Designing a binder for carbon monoxide dehydrogenase subunit G

The target was carbon monoxide dehydrogenase subunit G from Epibacterium ulvae, and the binder was an 84-residue minibinder.

Target sequence: MDLSTQEDVEAPIAQVFGALSDFEVVERTATRRGVDVVRRGGAGGAELGMGWDISFQLRGKDRNATMELVGYEPSTLIAIEGDGGGITGRFDIELIELSPSRTRIVVRTTLGAKTLPGRLLLQSMKLARGRIAQKYAQRISEYVELIESKLVNMA
Starting design, the first parent sequence: MLFFLFIDVFADALEVVEEEGEPGYSEQIDILLDAMEEYEKSEEDEEEKNKKFMKKLKKYVPDDLKEEFEKLKKEYGIKDEDLQ

This is the structural model for those sequences.
Amino acid sequence: MDLSTQEDVEAPIAQVFGALSDFEVVERTATRRGVDVVRRGGAGGAELGMGWDISFQLRGKDRNATMELVGYEPSTLIAIEGDGGGITGRFDIELIELSPSRTRIVVRTTLGAKTLPGRLLLQSMKLARGRIAQKYAQRISEYVELIESKLVNMA
Amino acid sequence: MLFFLFIDVFADALEVVEEEGEPGYSEQIDILLDAMEEYEKSEEDEEEKNKKFMKKLKKYVPDDLKEEFEKLKKEYGIKDEDLQ
Repeated sequence: MDLSTQEDVEAPIAQVFGALSDFEVVERTATRRGVDVVRRGGAGGAELGMGWDISFQLRGKDRNATMELVGYEPSTLIAIEGDGGGITGRFDIELIELSPSRTRIVVRTTLGAKTLPGRLLLQSMKLARGRIAQKYAQRISEYVELIESKLVNMA
Repeated sequence: MLFFLFIDVFADALEVVEEEGEPGYSEQIDILLDAMEEYEKSEEDEEEKNKKFMKKLKKYVPDDLKEEFEKLKKEYGIKDEDLQ
């Protein structure tokens, strides 16, 4: 199941990439939301194959997932793969320089399933794809607004 | 934000499915999530896990998923007698 959206921000591409790839800040933000995060690798900075083990609450139960950094191109691309309970995710964030002070963020998500129960759950999501895509675009827009707000305040 | 894409996208998708479904669809989602966890934990071979899961779920499958349930049953080589 493929989802995509894009947003433009009034900020230089290097600053946008810096905000998206500051994994220490991302980890602290997750902890404030009650998500337990344990990093694997990347002690010397971003490197392909570094990852995270996460534990979070979903629908009244503790759930676990793993993520791995699979794409990292400064000012161009961040890609992460995730796996939780037989559901898989691929998340691509691509940056495009529109001008020295304006950046396009293209976000692509692919959800898959590895198990029979996961495939049935994924099928239920496909039946509601239209509204899921709408909610996805709204969620991404909210994230991008927060990033842009932080960059403006740091200027 | 990157971690939240997996968590929030998935959680939002489940919320949409629940809202579009008939009454009781929330229970169906919870049954599927529990089955996914049990499936991952089980040391049984994949063929036995699949038969066990479909046997458990066959009376709970909502009408809009029955076609996919039958498709998956055929794909995994599961017969009606396996689900009795």

Every structure and every binding effect described here was a computer prediction; nothing was measured.

Round 1. The model output for F3N/E68L was impaired predicted binding to the target, so the parent sequence stayed. In the binder's N-terminal loop, Phe3 had sat against the target's Val26, Glu27, Val37, Trp52 and Met67. Asn3 met only Phe23, Val26 and Ile80. On helix 4, Leu68 kept the target's Gln123 and added Leu120. A likely reason is that polar Asn3 suited this mostly hydrophobic surface poorly, although the two mutations were tested together.

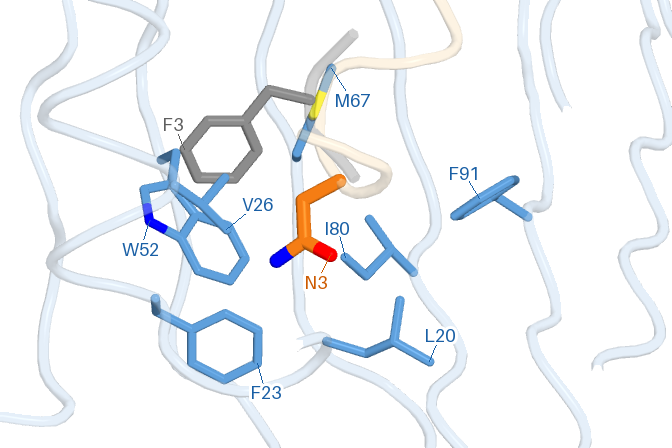
F3N in close-up, with the old side chain in gray, the new one in orange and target residues Phe23, Val26, Trp52 and Ile80 among those in blue. Only one of the repeated predictions is pictured each time, with dashes for its possible hydrogen bonds; only those that persist from model to model count as bonds in the text.

Round 2. We evaluated M1G/I7S, and this binder was predicted to bind about as strongly as the parent sequence, which was kept. Met1, in the loop, had touched the target's Tyr143 and Ile147; Gly1 made only faint contact with Val26 and Tyr143. Ile7, on helix 1, had covered Val35, Ile54 and Phe56, and Ser7 held on to Phe56 alone. Elsewhere, the binder's Leu14 gained Leu58 and its Gln28 gained a hydrogen bond to Ser124. Those gains may have offset the losses.

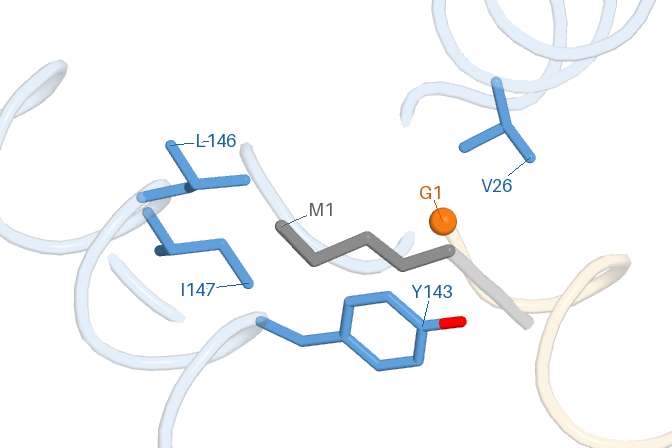
M1G in close-up, with target residues Val26, Tyr143, Leu146 and Ile147.

Round 3. Put simply, M54F/L72M was predicted to make this binder stick to the target less tightly, and the parent sequence stayed. Yet the contacts at both positions were unchanged. On helix 3, Phe54 met the target's Leu116, just as Met54 had. On helix 4, Met72 kept Leu116, Arg119 and Leu120. The only listed loss was the binder's Met1 letting go of Ile147. The contacts do not explain this result.

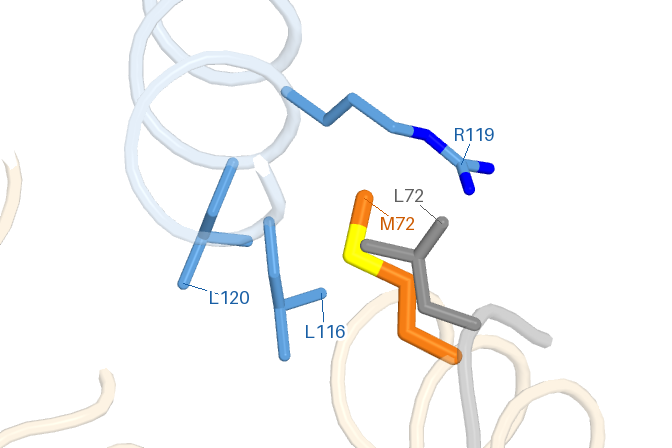
L72M in close-up, with target residues Leu116, Arg119 and Leu120.

Round 4. In terms of predicted binding, L5G/D8F/E68A was a step backward from the parent sequence, which was retained. Leu5, on helix 1, had rested on the target's Phe91, Ile93, Ile140 and Tyr143; Gly5 had no steady contact. Asp8, on the same helix, had formed a salt bridge with Arg33, hydrogen-bonded to Tyr143 and touched Arg139. Phe8 met Arg33 and Val35 instead. Ala68 kept Gln123. The loss of Asp8's negative charge beside arginines may have hurt, but three mutations changed at once.

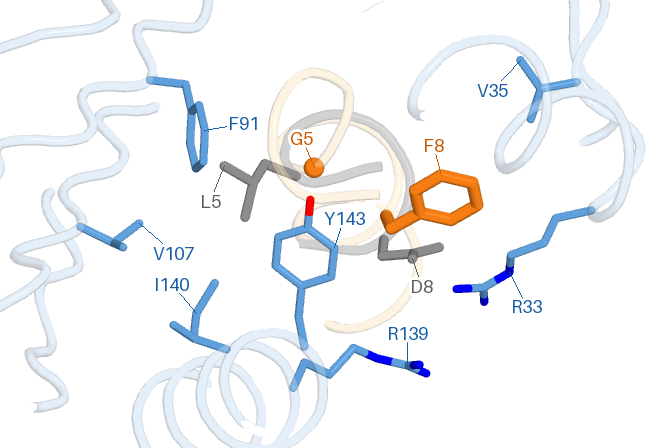
L5G and D8F in close-up, with target residues Arg33, Phe91, Arg139, Ile140 and Tyr143 among those drawn.

Round 5. For E19F/L32M, the model output was essentially unaltered predicted binding, and the parent sequence stayed. Glu19, on helix 1, had formed a salt bridge with the target's Arg131, while Phe19 found no steady partner. On helix 2, Met32 met Leu120 and Leu121, as Leu32 had. Perhaps the salt bridge at position 19 was worth little, although a benefit from the second mutation could have hidden its loss.

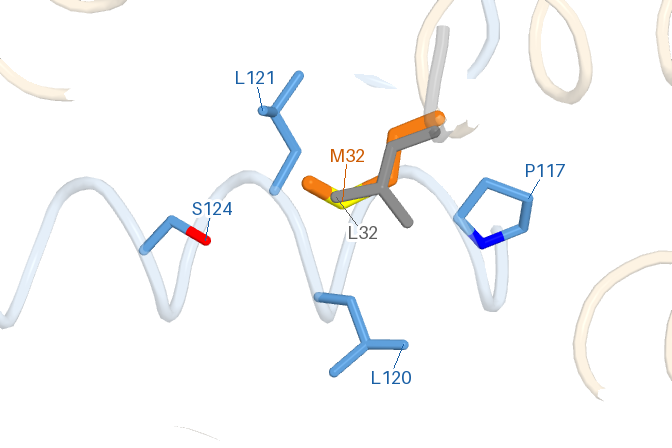
L32M in close-up, with target residues Pro117, Leu120, Leu121 and Ser124.

Round 6. Next we evaluated F4L/V9F. This binder was predicted to bind about as strongly as the parent sequence, which did not change. Phe4, in the loop, had touched the target's Thr29, Ala30, Arg33 and Tyr143. Leu4 kept Arg33, and its backbone hydrogen-bonded to Tyr143. On helix 1, Val9 had met only Tyr136, whereas the larger Phe9 also reached Leu3, Leu111, Met125 and Ile132. The gain at one position may have balanced the loss at the other.

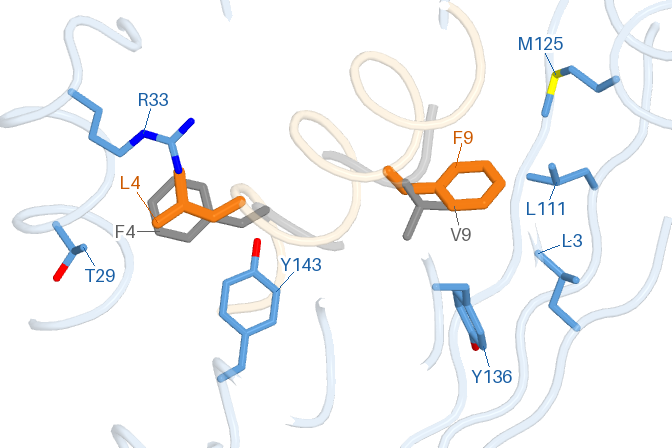
F4L and V9F in close-up, with target residues Leu3, Arg33, Leu111, Tyr136 and Tyr143 among those drawn.

Round 7. Put simply, V9F/F69L was predicted to leave this binder sticking to the target much as before, so the parent sequence stayed. Phe9 made the same five contacts as in round 6. On helix 4, Phe69 had only grazed the target's Leu120, and Leu69 met it more firmly. Both positions gained contact without a predicted benefit, and the contacts do not say why.

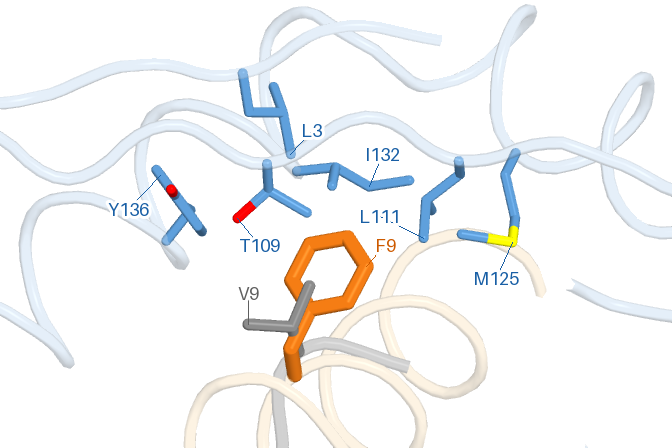
V9F in close-up, with target residues Leu3, Leu111, Met125, Ile132 and Tyr136 among those drawn.

Round 8. In terms of predicted binding, A13L/E19D/L33V was a step backward from the parent sequence, which was kept. On helix 1, Leu13 touched the target's Met125 and Ile132, exactly as the smaller Ala13 had. Asp19 lost Glu19's salt bridge with Arg131, but so had Phe19 in round 5, without a predicted cost. On helix 2, Val33 exchanged Arg63 for Lys61. The extra bulk at position 13 may have been unwelcome, though the contacts do not settle it.

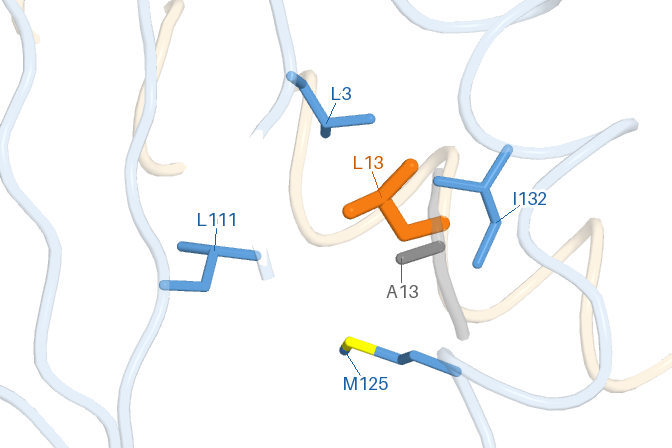
A13L in close-up, with target residues Leu3, Leu111, Met125 and Ile132.

Round 9. The model output for V16F/M36H/F53I was impaired predicted binding, and the parent sequence stayed. Met36, on helix 2, had covered the target's Gly85, Ile87, Pro117, Gly118 and Leu121. His36 kept Gly85, and its side chain hydrogen-bonded to the backbone of Gly86. On helix 1, Phe16 kept Arg131 but exchanged Ile132 for Ala128; on helix 3, Ile53 kept Pro117 and lost Leu116. Perhaps the new hydrogen bond did not repay the lost hydrophobic contact, though no single mutation can be blamed.

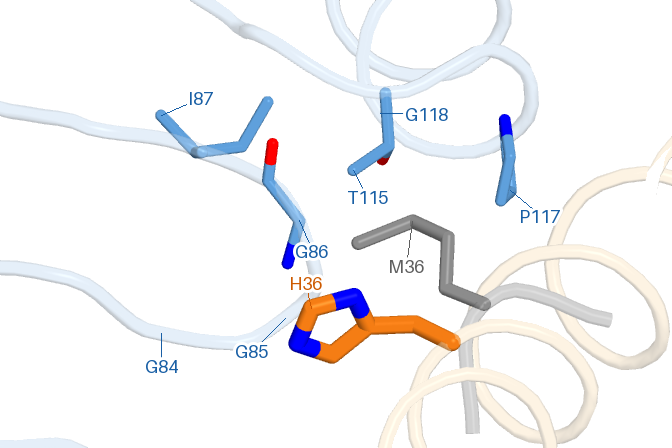
M36H in close-up, with target residues Gly85, Gly86, Ile87, Pro117 and Gly118 among those drawn.

Round 10. We evaluated I29F/N50Y, and this binder was predicted to bind far more weakly than the parent sequence, which was retained. On helix 2, Phe29 kept Ile29's contact with the target's Arg59 and added Leu121. On helix 3, Tyr50 met Leu116, as Asn50 had. Both replacements were larger and aromatic, yet the contacts at these positions were kept or extended. They do not explain so large a drop.

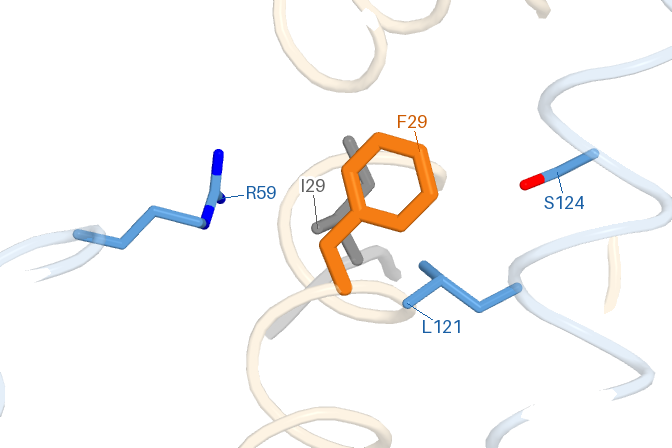
I29F in close-up, with target residues Arg59, Leu121 and Ser124.

Round 11. Put simply, S26A/N50T was predicted to make this binder stick to the target less tightly, and the parent sequence stayed. Ser26, on helix 2, had hydrogen-bonded to the target's Arg59 through both its side chain and its backbone. Ala26 only brushed against that arginine. On helix 3, Thr50 kept Leu116. One plausible reason is that alanine has no hydroxyl group with which to replace the side-chain hydrogen bond, although N50T was present too.

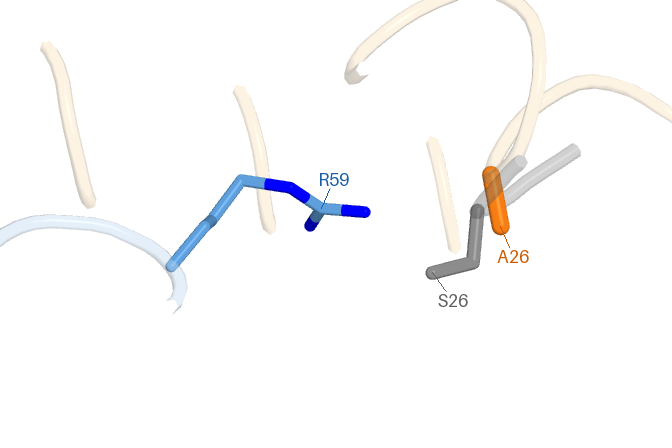
S26A in close-up, with target residue Arg59.

Round 12. In terms of predicted binding, D12H/M54D was a large step backward from the parent sequence, which remained in place. Asp12, on helix 1, had formed a salt bridge with the target's Arg139 and touched Lys135. His12 touched both but formed no salt bridge. On helix 3, Met54 had met Leu116, while Asp54 had no steady contact. A likely contributor was the loss of a negative charge facing two basic residues, but the pair cannot be separated.

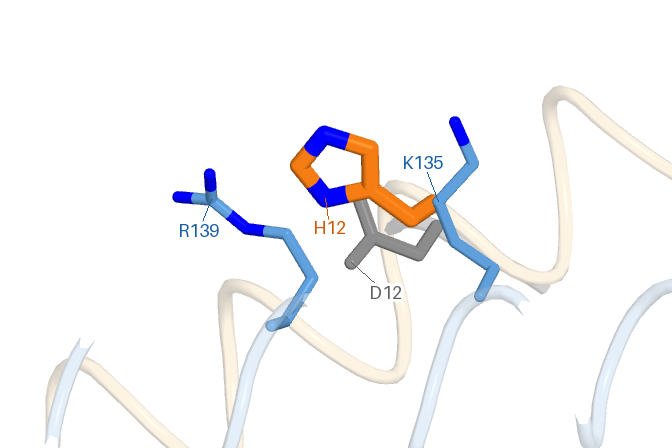
D12H in close-up, with target residues Lys135 and Arg139.

Round 13. For E20I/N50I, the model output was impaired predicted binding to the target, and the parent sequence stayed. Glu20, on helix 1, had formed a salt bridge with the target's Arg131; Ile20 touched Ala128 instead. On helix 3, Ile50 barely reached Leu116, which Asn50 had met properly. An uncharged isoleucine cannot form a salt bridge with arginine, which may account for part of the result.

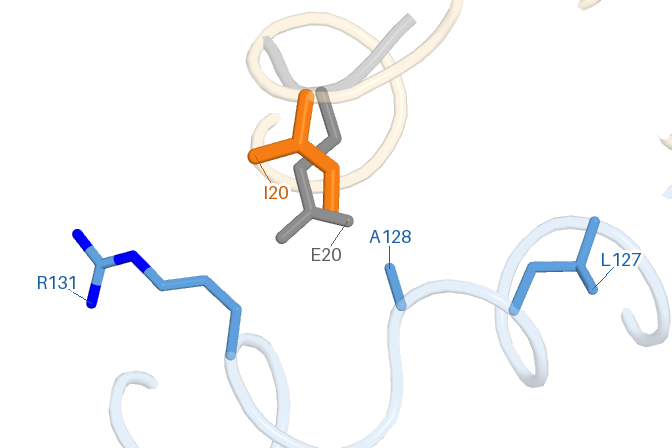
E20I in close-up, with target residues Leu127, Ala128 and Arg131.

Round 14. We then evaluated M1S/L2F/L65M. This binder was predicted to bind more strongly than the parent sequence and became the new parent. In the loop, Ser1 touched the target's Val26 in place of Tyr143 and Ile147. Leu2 had met Phe23, Ile78, Ile80 and Ile93, while Phe2 only skimmed Leu20. On helix 4, Met65 kept Leu120, Gln123, Ser124 and Leu127. Elsewhere, the binder's Phe3 gained Ile54, Gln28 a hydrogen bond to Ser124, and Phe53 Leu120. The contacts at the mutated positions do not explain the improvement.

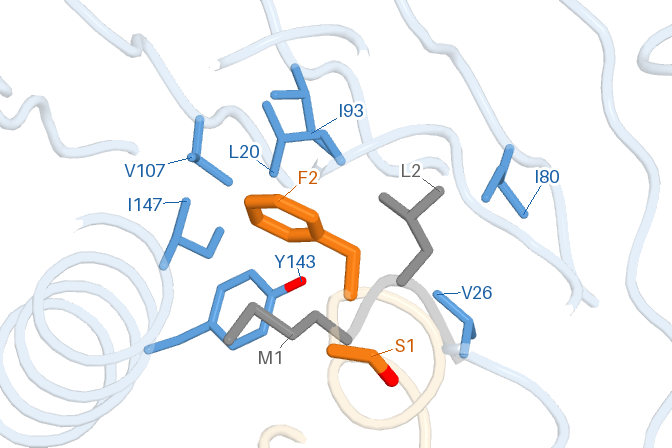
M1S and L2F in close-up, with target residues Leu20, Val26, Ile93, Tyr143 and Ile147 among those drawn.

Round 15. Put simply, Q28F/E40Q was predicted to make this binder stick to the target more tightly, and it replaced the parent sequence. Both mutations were on helix 2. Gln28 had hydrogen-bonded to the target's Ser124, which Phe28 scarcely touched. Glu40 had touched Gly85 and hydrogen-bonded to its backbone; Gln40 kept only the touch. The binder's Ser26 regained a backbone hydrogen bond to Arg59, but the contacts give no clear reason for the gain.

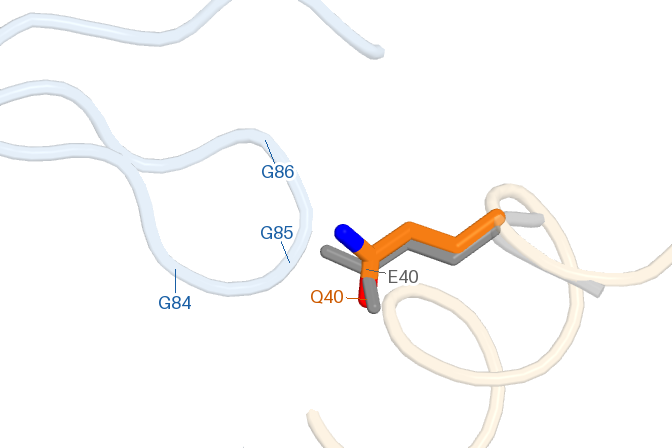
E40Q in close-up, with target residues Gly84, Gly85 and Gly86.

Round 16. In terms of predicted binding, V17M/L32Y was an improvement over the parent sequence and took its place. On helix 1, Met17 kept the target's Ser124 and Met125 and added Leu121. On helix 2, Leu32 had met Leu120 and Leu121. Tyr32 touched Pro117 and Leu121, and its side chain hydrogen-bonded to the backbone of Gly85 and Pro117. In the loop, Phe2 now reached Val107, Ile140 and Val144. Tyrosine can offer both an aromatic ring and a hydroxyl group, which may have helped, though V17M came with it.

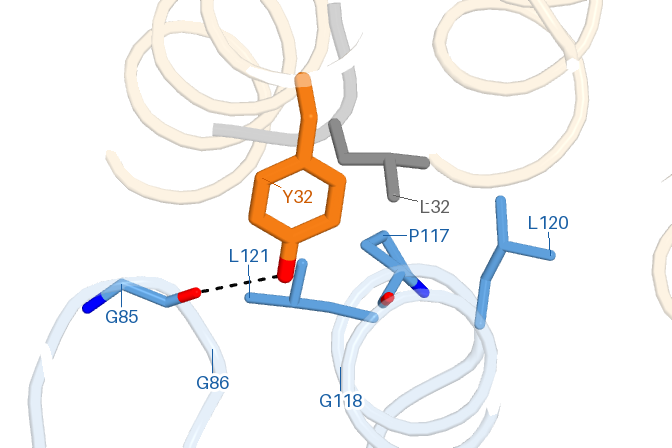
L32Y in close-up, with target residues Gly85, Gly86, Pro117, Leu120 and Leu121 among those drawn.

The round 16 binder was the overall best, predicted to bind far more strongly than the starting design. It carried M1S/L2F/V17M/Q28F/L32Y/E40Q/L65M.

Final design: SFFFLFIDVFADALEVMEEEGEPGYSEFIDIYLDAMEEYQKSEEDEEEKNKKFMKKLKKYVPDDMKEEFEKLKKEYGIKDEDLQ

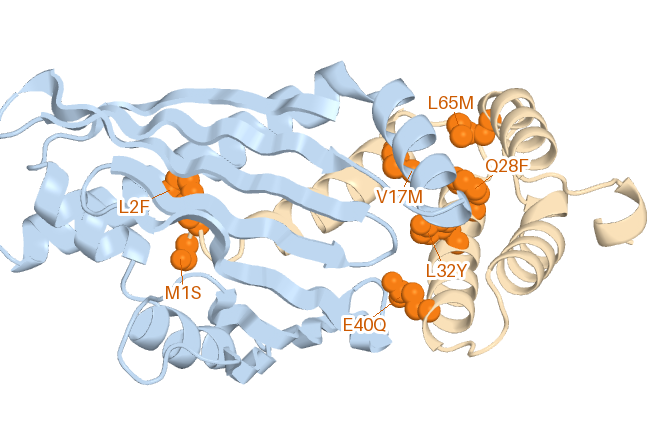
The whole final complex, with the target in pale blue, the binder in pale orange and the side chains that differ from the start as orange spheres.

What does this target want from a binder? The predictions favored a hydrophobic N-terminal segment. In the final model, Phe2, Phe3, Leu5, Phe6 and Phe10 covered nonpolar target residues such as Val26, Trp52, Phe91, Ile140 and Leu121. Asn at position 3 and Gly at position 5 both appeared in weaker designs, though never alone. Positions 4 and 7 looked more forgiving.

The target's basic residues called for acids on the binder: Asp8 for Arg33, Asp12 for Arg139, Glu20 for Arg131, and Glu18 and Asp30 for Arg59. Replacing Asp8, Asp12 or Glu20 coincided with weaker predicted binding each time. Glu19 seemed less important. Ser26 was worth keeping for its hydrogen bonds to Arg59.

Around Pro117 and Leu121, the predictions favored Tyr32 and a hydrophobic Met36. On helix 3, Asn50 and Met54 were best left alone: every replacement tried there came in a weaker design, always with a companion mutation.

What should be avoided is polarity on the hydrophobic patches, lost acids beside arginines, and bulk added for its own sake. V9F gained contacts twice without a predicted benefit, while rounds 14 and 15 improved despite losing some. Contacts are a guide to these predictions, not a substitute for them.